Client: My target is a MoaD/ThiS family protein from Betaproteobacteria: MRRSPWRIAYTTKPADTAVPARHPSMAHIFFAASIQRHIATPEREVDARTLGEALEAVFAAQPRLRGYILDDQGALRKHLAVFVDGQPVRDRQHLSDALGENSRVYVIQALTGG

My starting binder is an antibody Fv: VH: QVQLQESGPGLVKPSETLSLTCTVSGFSVSSSFLHWVRQAPGKGLEWLGVIVGNIYTDYNTPFTSRLTISVDTSKNQFSLKLSSVTAADTAVYYCARMDSSYLAHWGQGTLVTVSS VL: EIVLTQSPDFQSVTPKEKVTITCRASQSVGGDLHWYQQKPDQSPKLLIKHASTLMSGIPSRFSGSGSGTDFTLTINSLEAEDAATYYCQQILWLNLTFGQGTKLEIK

Co-folded model of the target and the binder:
Amino acid sequence: MRRSPWRIAYTTKPADTAVPARHPSMAHIFFAASIQRHIATPEREVDARTLGEALEAVFAAQPRLRGYILDDQGALRKHLAVFVDGQPVRDRQHLSDALGENSRVYVIQALTGG
Amino acid sequence: QVQLQESGPGLVKPSETLSLTCTVSGFSVSSSFLHWVRQAPGKGLEWLGVIVGNIYTDYNTPFTSRLTISVDTSKNQFSLKLSSVTAADTAVYYCARMDSSYLAHWGQGTLVTVSS
Amino acid sequence: EIVLTQSPDFQSVTPKEKVTITCRASQSVGGDLHWYQQKPDQSPKLLIKHASTLMSGIPSRFSGSGSGTDFTLTINSLEAEDAATYYCQQILWLNLTFGQGTKLEIK
Repeated sequence: MRRSPWRIAYTTKPADTAVPARHPSMAHIFFAASIQRHIATPEREVDARTLGEALEAVFAAQPRLRGYILDDQGALRKHLAVFVDGQPVRDRQHLSDALGENSRVYVIQALTGG
Repeated sequence: QVQLQESGPGLVKPSETLSLTCTVSGFSVSSSFLHWVRQAPGKGLEWLGVIVGNIYTDYNTPFTSRLTISVDTSKNQFSLKLSSVTAADTAVYYCARMDSSYLAHWGQGTLVTVSS
Repeated sequence: EIVLTQSPDFQSVTPKEKVTITCRASQSVGGDLHWYQQKPDQSPKLLIKHASTLMSGIPSRFSGSGSGTDFTLTINSLEAEDAATYYCQQILWLNLTFGQGTKLEIK
């Protein structure tokens, strides 16, 4: 199987301001196979400080995934279990959970098949 | 303090179901990534499967038709059932908790012998 | 599936010598490769996480290196208590794979 164009392993370029380039905070986002059957969403490395930023990077590369993950209010859909570094996500509404170096995010479709 | 302890029968007859329980303390089974690993005598480590809380299970391919992993949140335990066992299933069985992508916490293991 | 191949399968080594164990993955695992030590009749013990990060309480004679497909566990100045079997481990999604193991004996 051909690997996805989802490989984002780089720092973002600094803005055109005097703000120094930040170090990458490469988080890894993993989607259960049940989600991947709808939309090709292999694991991704993303430079993000929060869960929301990480998901937006994924949606930028695969826009159709947004509706599978978020509801109309921008919150995580109720049937998803999302884990950040081994813990259930705290902020399903605003996705403010912090991500650090080597954070692992798992997006799992809860219990539709066990 | 994180602890895991396997328990169950040490002897199981061929064609029957091997059933083990892992009792944990210092963390909740409902918010953890929990694995079963086994080791046949004189052989290497073999991953069997994972359960994530009460919401997700996955099994190593050779075991998908015979293996069930489940949790009992009220007892803070998770369990393994392996059906239709043969002598090839004789092994030490370990439960373990995953941190990040590695198994930092292991039970002490329990030997299960499959013999008539 | 990813296959982890360790080398050697077995090695008899003299105390105080340097020992090198390798683990090769059939495809890239990035830095998500971990090393365990298992002594007879004991559970595996995590030595090194993420290829090169030594776990708390593990002697500094142990070190790890590598990324992608080729990884190395090194024991500088082997001690008698290092006689054990060593395993590498990777993860794909939530599925774990172990190498076949490398048994070290002291001569």

How does it sit?

Consultant: Every structure, gain, loss and tie here is computed rather than measured. H: and L: mark the binder's heavy and light chains, each numbered sequentially; unprefixed residues are the target's.

The Fv covers a face of the target's strands. H:Phe33, H:Val52 and H:Ile55 gather around Phe83, while H:Tyr56 rests on Ile108. H:Phe33, L:Trp93 and L:Leu94 meet Tyr106, and L:Asp32 forms a salt bridge with Arg104.

Client: Is complex formation favoured or disfavoured by H:phenylalanine 33 to glutamate?

Consultant: Disfavoured, in the prediction. This CDR-H1 ring lies against Phe83, Gly86 and Tyr106. Glutamate loses Phe83 and pairs with Arg104, while the pose shifts and L:Asp32 loses its own bridge to that arginine. The swap seems to spend hydrophobic contact merely to trade salt bridges.

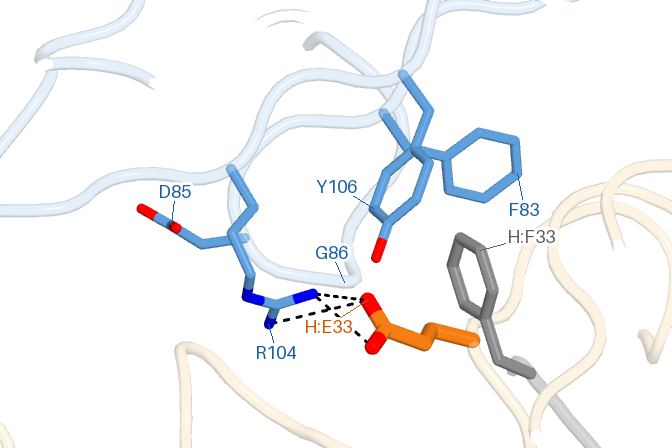
H:phenylalanine 33 to glutamate, with the old side chain gray, the new one orange, and target residues including Phe83, Arg104 and Tyr106 blue. Throughout, dashed lines are the polar contacts of just the one model drawn; the description keeps to bonds found in a majority of the models.

Client: Is H:phenylalanine 33 to tyrosine an upgrade or a downgrade?

Consultant: A large predicted downgrade. No reliable pose emerges, so there are no new contacts to read. The added hydroxyl may be hard to accommodate in this parent's interface.

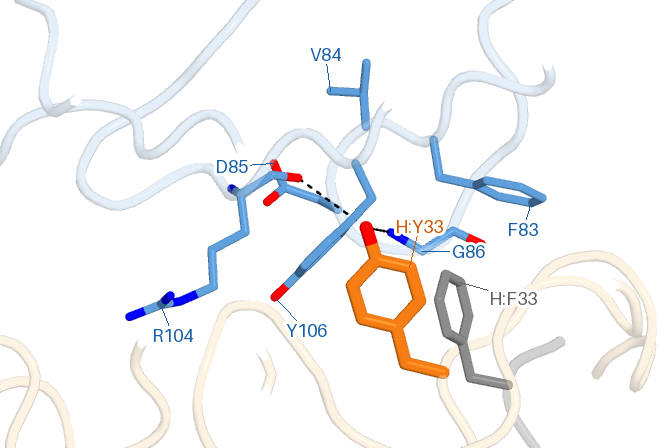
H:phenylalanine 33 to tyrosine, beside target Phe83, Gly86 and Tyr106.

Client: What would you expect from L:isoleucine 91 to threonine?

Consultant: Expect roughly unchanged binding. In CDR-L3, isoleucine only grazes Arg104 and Tyr106. Threonine settles against Arg104, and both it and L:Trp93 gain backbone hydrogen bonds to that residue. The extra contacts bring no clear benefit, so the parent stays.

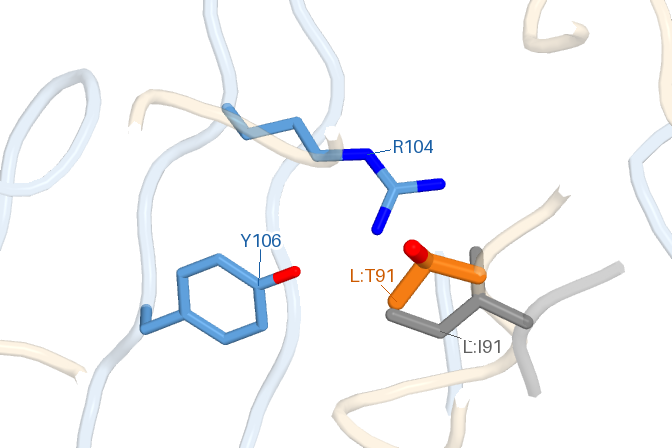
L:isoleucine 91 to threonine, beside target Arg104 and Tyr106.

Client: Do H:methionine 98 to glutamine and H:serine 101 to glycine together favour or disfavour the complex?

Consultant: They are predicted to favour it, and this variant becomes the parent. Both lie in CDR-H3. Methionine hardly reaches Tyr106, whereas glutamine's amide hydrogen-bonds to it. Glycine gives up most of serine's contact with Arg104. The new bond is a plausible cause, but the two swaps share the credit.

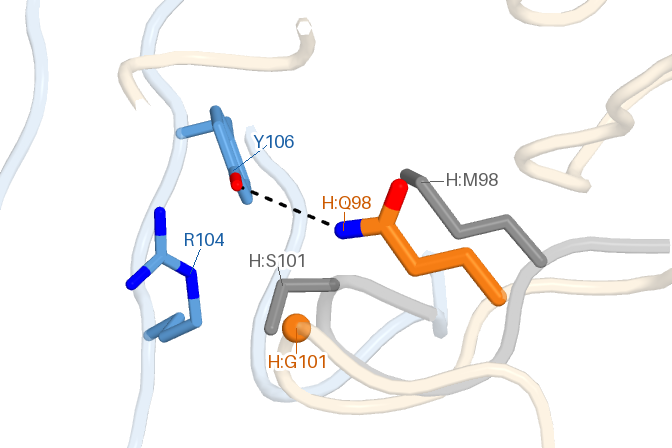
H:methionine 98 to glutamine and H:serine 101 to glycine, with target Arg104 and Tyr106.

Client: Is H:valine 52 to tyrosine with L:isoleucine 91 to tyrosine an upgrade or a downgrade?

Consultant: A steep downgrade, as modelled. In the parent, the CDR-H2 valine sits against Phe83 and the isoleucine skims Arg104 and Tyr106. The variant has no dependable pose. Two bulky rings may crowd the interface, though either could be responsible.

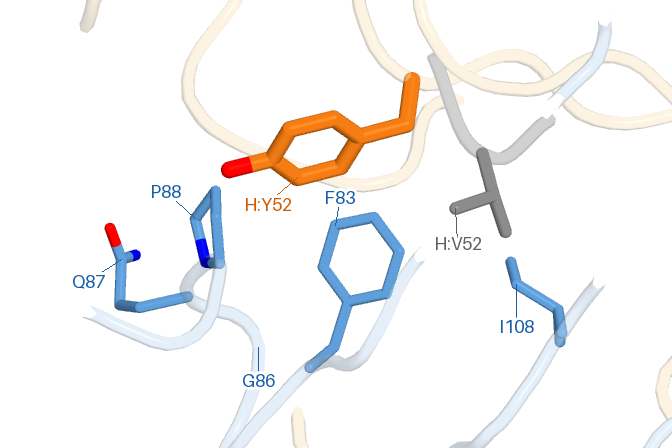
H:valine 52 to tyrosine, near target Phe83, Pro88 and Ile108.

Client: What should I expect from H:phenylalanine 33 to isoleucine plus H:glycine 101 to phenylalanine?

Consultant: Expect much weaker binding. One swap removes the ring lying on Phe83, Gly86 and Tyr106; the other adds a ring where glycine just brushes Arg104. Without a trustworthy pose, contacts cannot show which matters. The parent stays.

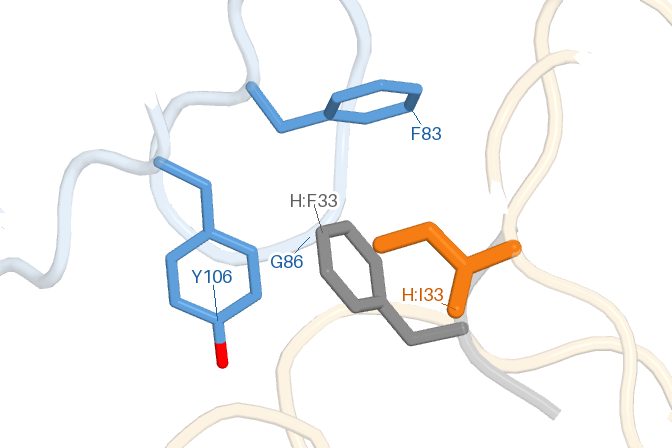
H:phenylalanine 33 to isoleucine, near target Phe83, Gly86 and Tyr106.

Client: Is the complex favoured or disfavoured by L:tryptophan 93 to glycine?

Consultant: Favoured, by prediction, and the swap is carried forward. The CDR-L3 tryptophan spreads over Phe30, Phe31, Ala32, Tyr106 and Ile108, with backbone hydrogen bonds to Arg104 and Tyr106. Glycine surrenders that packing, keeps both bonds and adds another to Glu43. The pose shifts, bringing H:Val52 onto Ile108 and H:Tyr56 onto Ala32. My inference is that the backbone does the useful work here, and removing the side chain lets the Fv seat better.

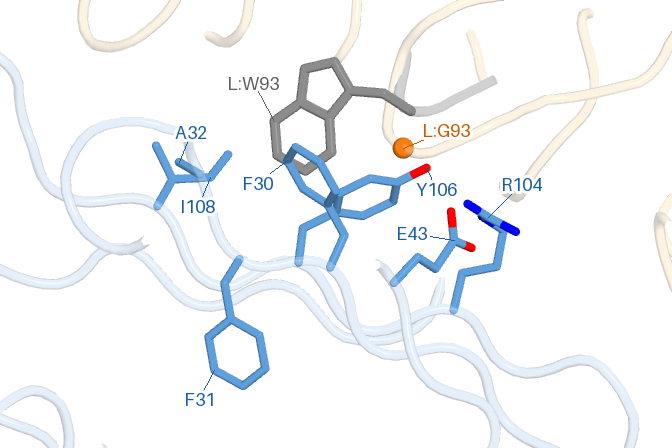
L:tryptophan 93 to glycine, among target Phe30, Glu43, Arg104 and Tyr106.

Client: Is L:glycine 93 to valine a step up or down?

Consultant: A predicted step down. Valine touches Phe30 and Tyr106 and retains the backbone bonds to Arg104 and Tyr106, but the pose moves and the Glu43 bond disappears. As with tryptophan, side-chain packing seems worth less than the arrangement glycine permits.

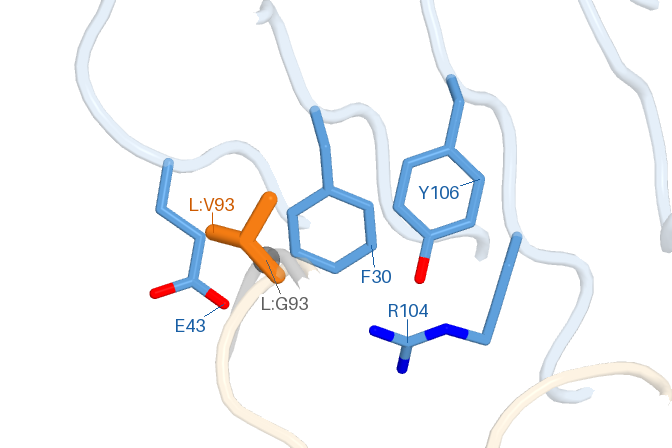
L:glycine 93 to valine, with target Phe30, Glu43, Arg104 and Tyr106.

Client: What would H:tyrosine 56 to threonine do?

Consultant: Expect about the same binding. The CDR-H2 tyrosine lies on Ala32 and Ile108, while threonine scarcely reaches Ile108. In the shifted pose, H:Phe33 gains contact with Ile108 as H:Ile55 loses it, and L:Gly93 loses its bond to Arg104. The tyrosine ring appears dispensable, although the contacts don't fully explain the tie. The parent is kept.

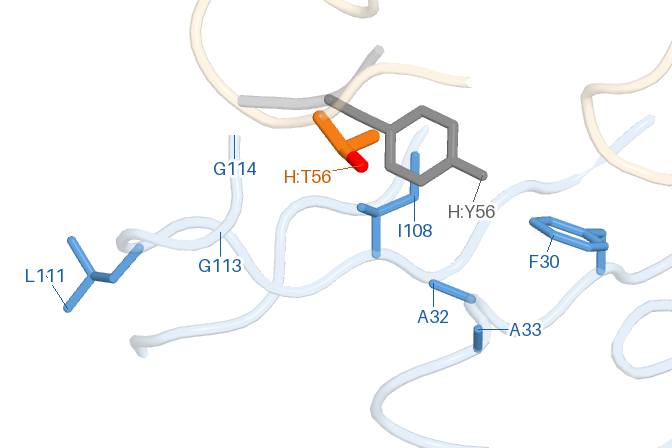
H:tyrosine 56 to threonine, near target Ala32 and Ile108.

Client: Does H:phenylalanine 33 to tyrosine with L:aspartate 32 to threonine favour or disfavour the complex?

Consultant: The pair is computed to disfavour it. In a shifted pose, tyrosine keeps phenylalanine's contacts with Phe83 and Tyr106 and adds Gly86. The CDR-L1 aspartate, though close to the like-charged Glu43, hydrogen-bonds to His28 and bridges to Arg104; threonine makes only glancing contact with those two. Losing the charge pair could hurt, but tyrosine alone does badly in the starting design, so neither swap takes sole blame.

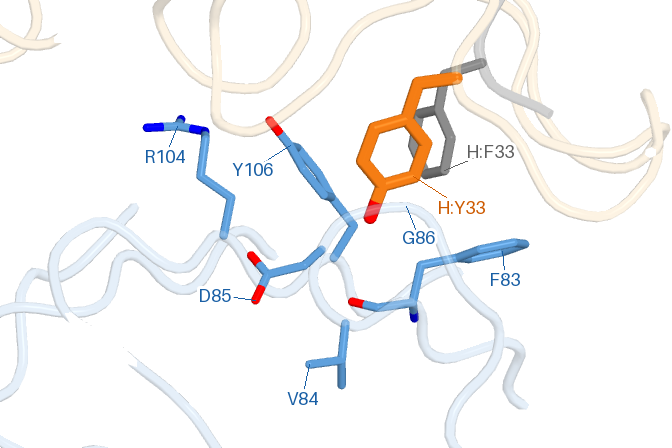
H:phenylalanine 33 to tyrosine, with target Phe83, Gly86 and Tyr106.

Client: Is H:phenylalanine 33 to isoleucine, by itself, an upgrade or a downgrade?

Consultant: A predicted upgrade, and it becomes the parent. Isoleucine holds the same partners, Phe83 and Tyr106, while the pose adjusts so that H:Ser100 meets Asp85 and hydrogen-bonds to the backbone of Asn102. A more compact hydrophobic side chain may let CDR-H3 settle closer. That casts suspicion on H:Phe101 in the earlier pairing, although that variant also carries L:Trp93.

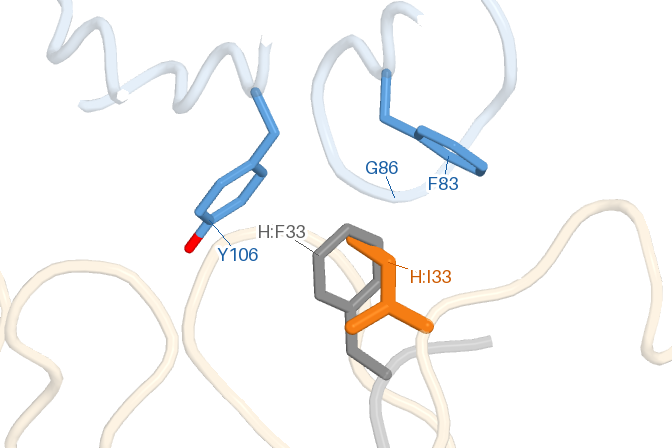
H:phenylalanine 33 to isoleucine, beside target Phe83, Gly86 and Tyr106.

Client: What do you expect from H:isoleucine 33 to valine with H:threonine 57 to serine?

Consultant: Expect weaker binding, likely. Valine, one carbon smaller, keeps Phe83 but loses Tyr106. Neither residue at H:57, in CDR-H2, makes lasting contact with the target. The lost packing is the likelier cause, though an indirect effect of serine remains possible.

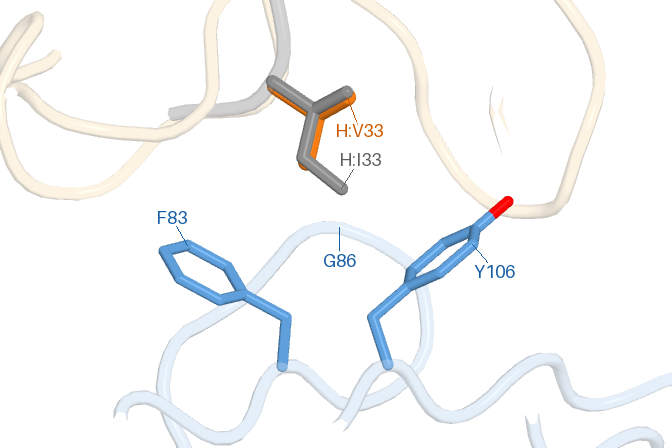
H:isoleucine 33 to valine, with target Phe83, Gly86 and Tyr106.

Client: Is complex formation favoured or disfavoured by L:aspartate 32 to glutamate?

Consultant: Neither; predicted formation is essentially unaffected. Glutamate preserves the Arg104 salt bridge and exchanges the His28 hydrogen bond for packing against both residues. Charge seems to matter more than length here. The parent keeps aspartate.

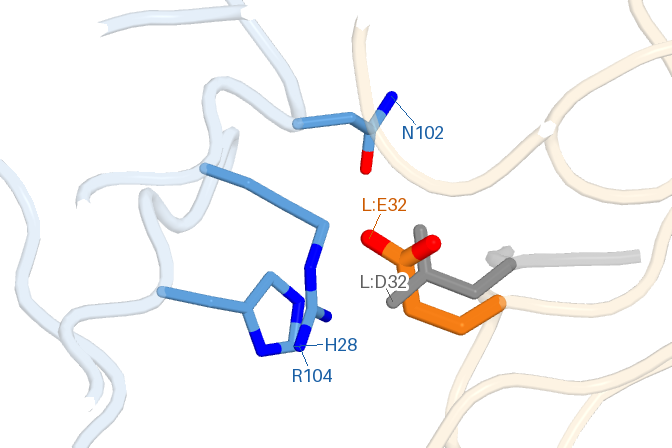
L:aspartate 32 to glutamate, near target His28, Asn102 and Arg104.

Client: Is H:glutamine 98 to asparagine an upgrade or a downgrade?

Consultant: A downgrade, as computed. Asparagine loses the hydrogen bond to Tyr106 and only brushes that residue and Gly86. It offers the same amide on a shorter stem, so reach probably matters alongside polarity.

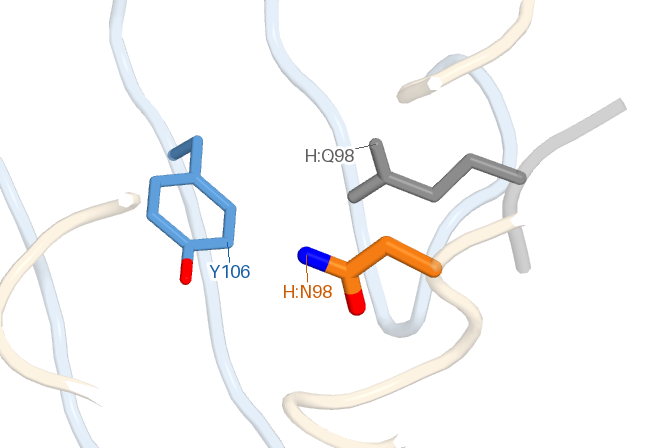
H:glutamine 98 to asparagine, beside target Tyr106.

Client: What would you expect from H:isoleucine 33 to phenylalanine with L:aspartate 32 to phenylalanine?

Consultant: Weaker binding is expected. H:Phe33 keeps Phe83 and Tyr106 and adds Gly86. L:Phe32 lies against His28, Asn102 and Arg104 but cannot supply aspartate's hydrogen bond or salt bridge. The pose shifts, and H:Ser100 loses its bond to Asn102. Added packing apparently fails to repay the polar losses, and both swaps may contribute.

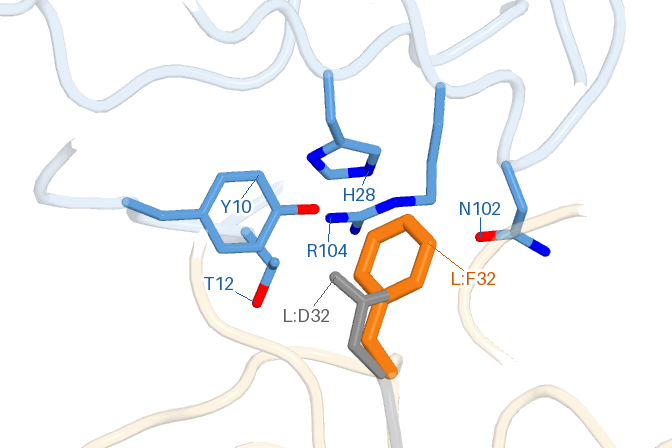
L:aspartate 32 to phenylalanine, with the old binder laid onto the new pose, near target His28, Asn102 and Arg104.

Client: Which variant ranks best overall?

Consultant: The one carrying H:Ile33, H:Gln98, H:Gly101 and L:Gly93: VH: QVQLQESGPGLVKPSETLSLTCTVSGFSVSSSILHWVRQAPGKGLEWLGVIVGNIYTDYNTPFTSRLTISVDTSKNQFSLKLSSVTAADTAVYYCARQDSGYLAHWGQGTLVTVSS VL: EIVLTQSPDFQSVTPKEKVTITCRASQSVGGDLHWYQQKPDQSPKLLIKHASTLMSGIPSRFSGSGSGTDFTLTINSLEAEDAATYYCQQILGLNLTFGQGTKLEIK

It is predicted to bind far better than the start, and its interface is modelled with confidence.

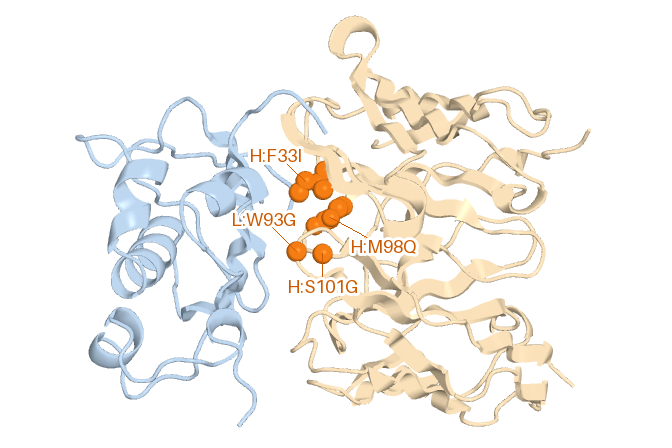
The whole final complex, with the target pale blue, the binder pale orange and side chains that differ from the start as orange spheres.

Client: So what does this target want from a binder?

Consultant: The predictions favour hydrophobic cover over Phe83, Tyr106 and Ile108, supplied by H:Ile33, H:Val52, H:Ile55 and L:Leu94. At H:33, they prefer a compact side chain that still reaches both Phe83 and Tyr106.

Around that patch, they favour well-placed polar groups: an amide at H:98 long enough to reach Tyr106, either acid at L:32 for Arg104, and H:Ser100 bonding to Asp85 and Asn102. Glycine suits L:93, where the backbone engages Glu43, Arg104 and Tyr106. H:56 and L:91 each tolerate threonine.

They count against glutamate or tyrosine at H:33, valine or tryptophan at L:93, and a shorter amide at H:98. Removing the acid at L:32 or adding rings at H:52, H:101 or L:91 also looks unfavourable, though that evidence comes only from paired swaps.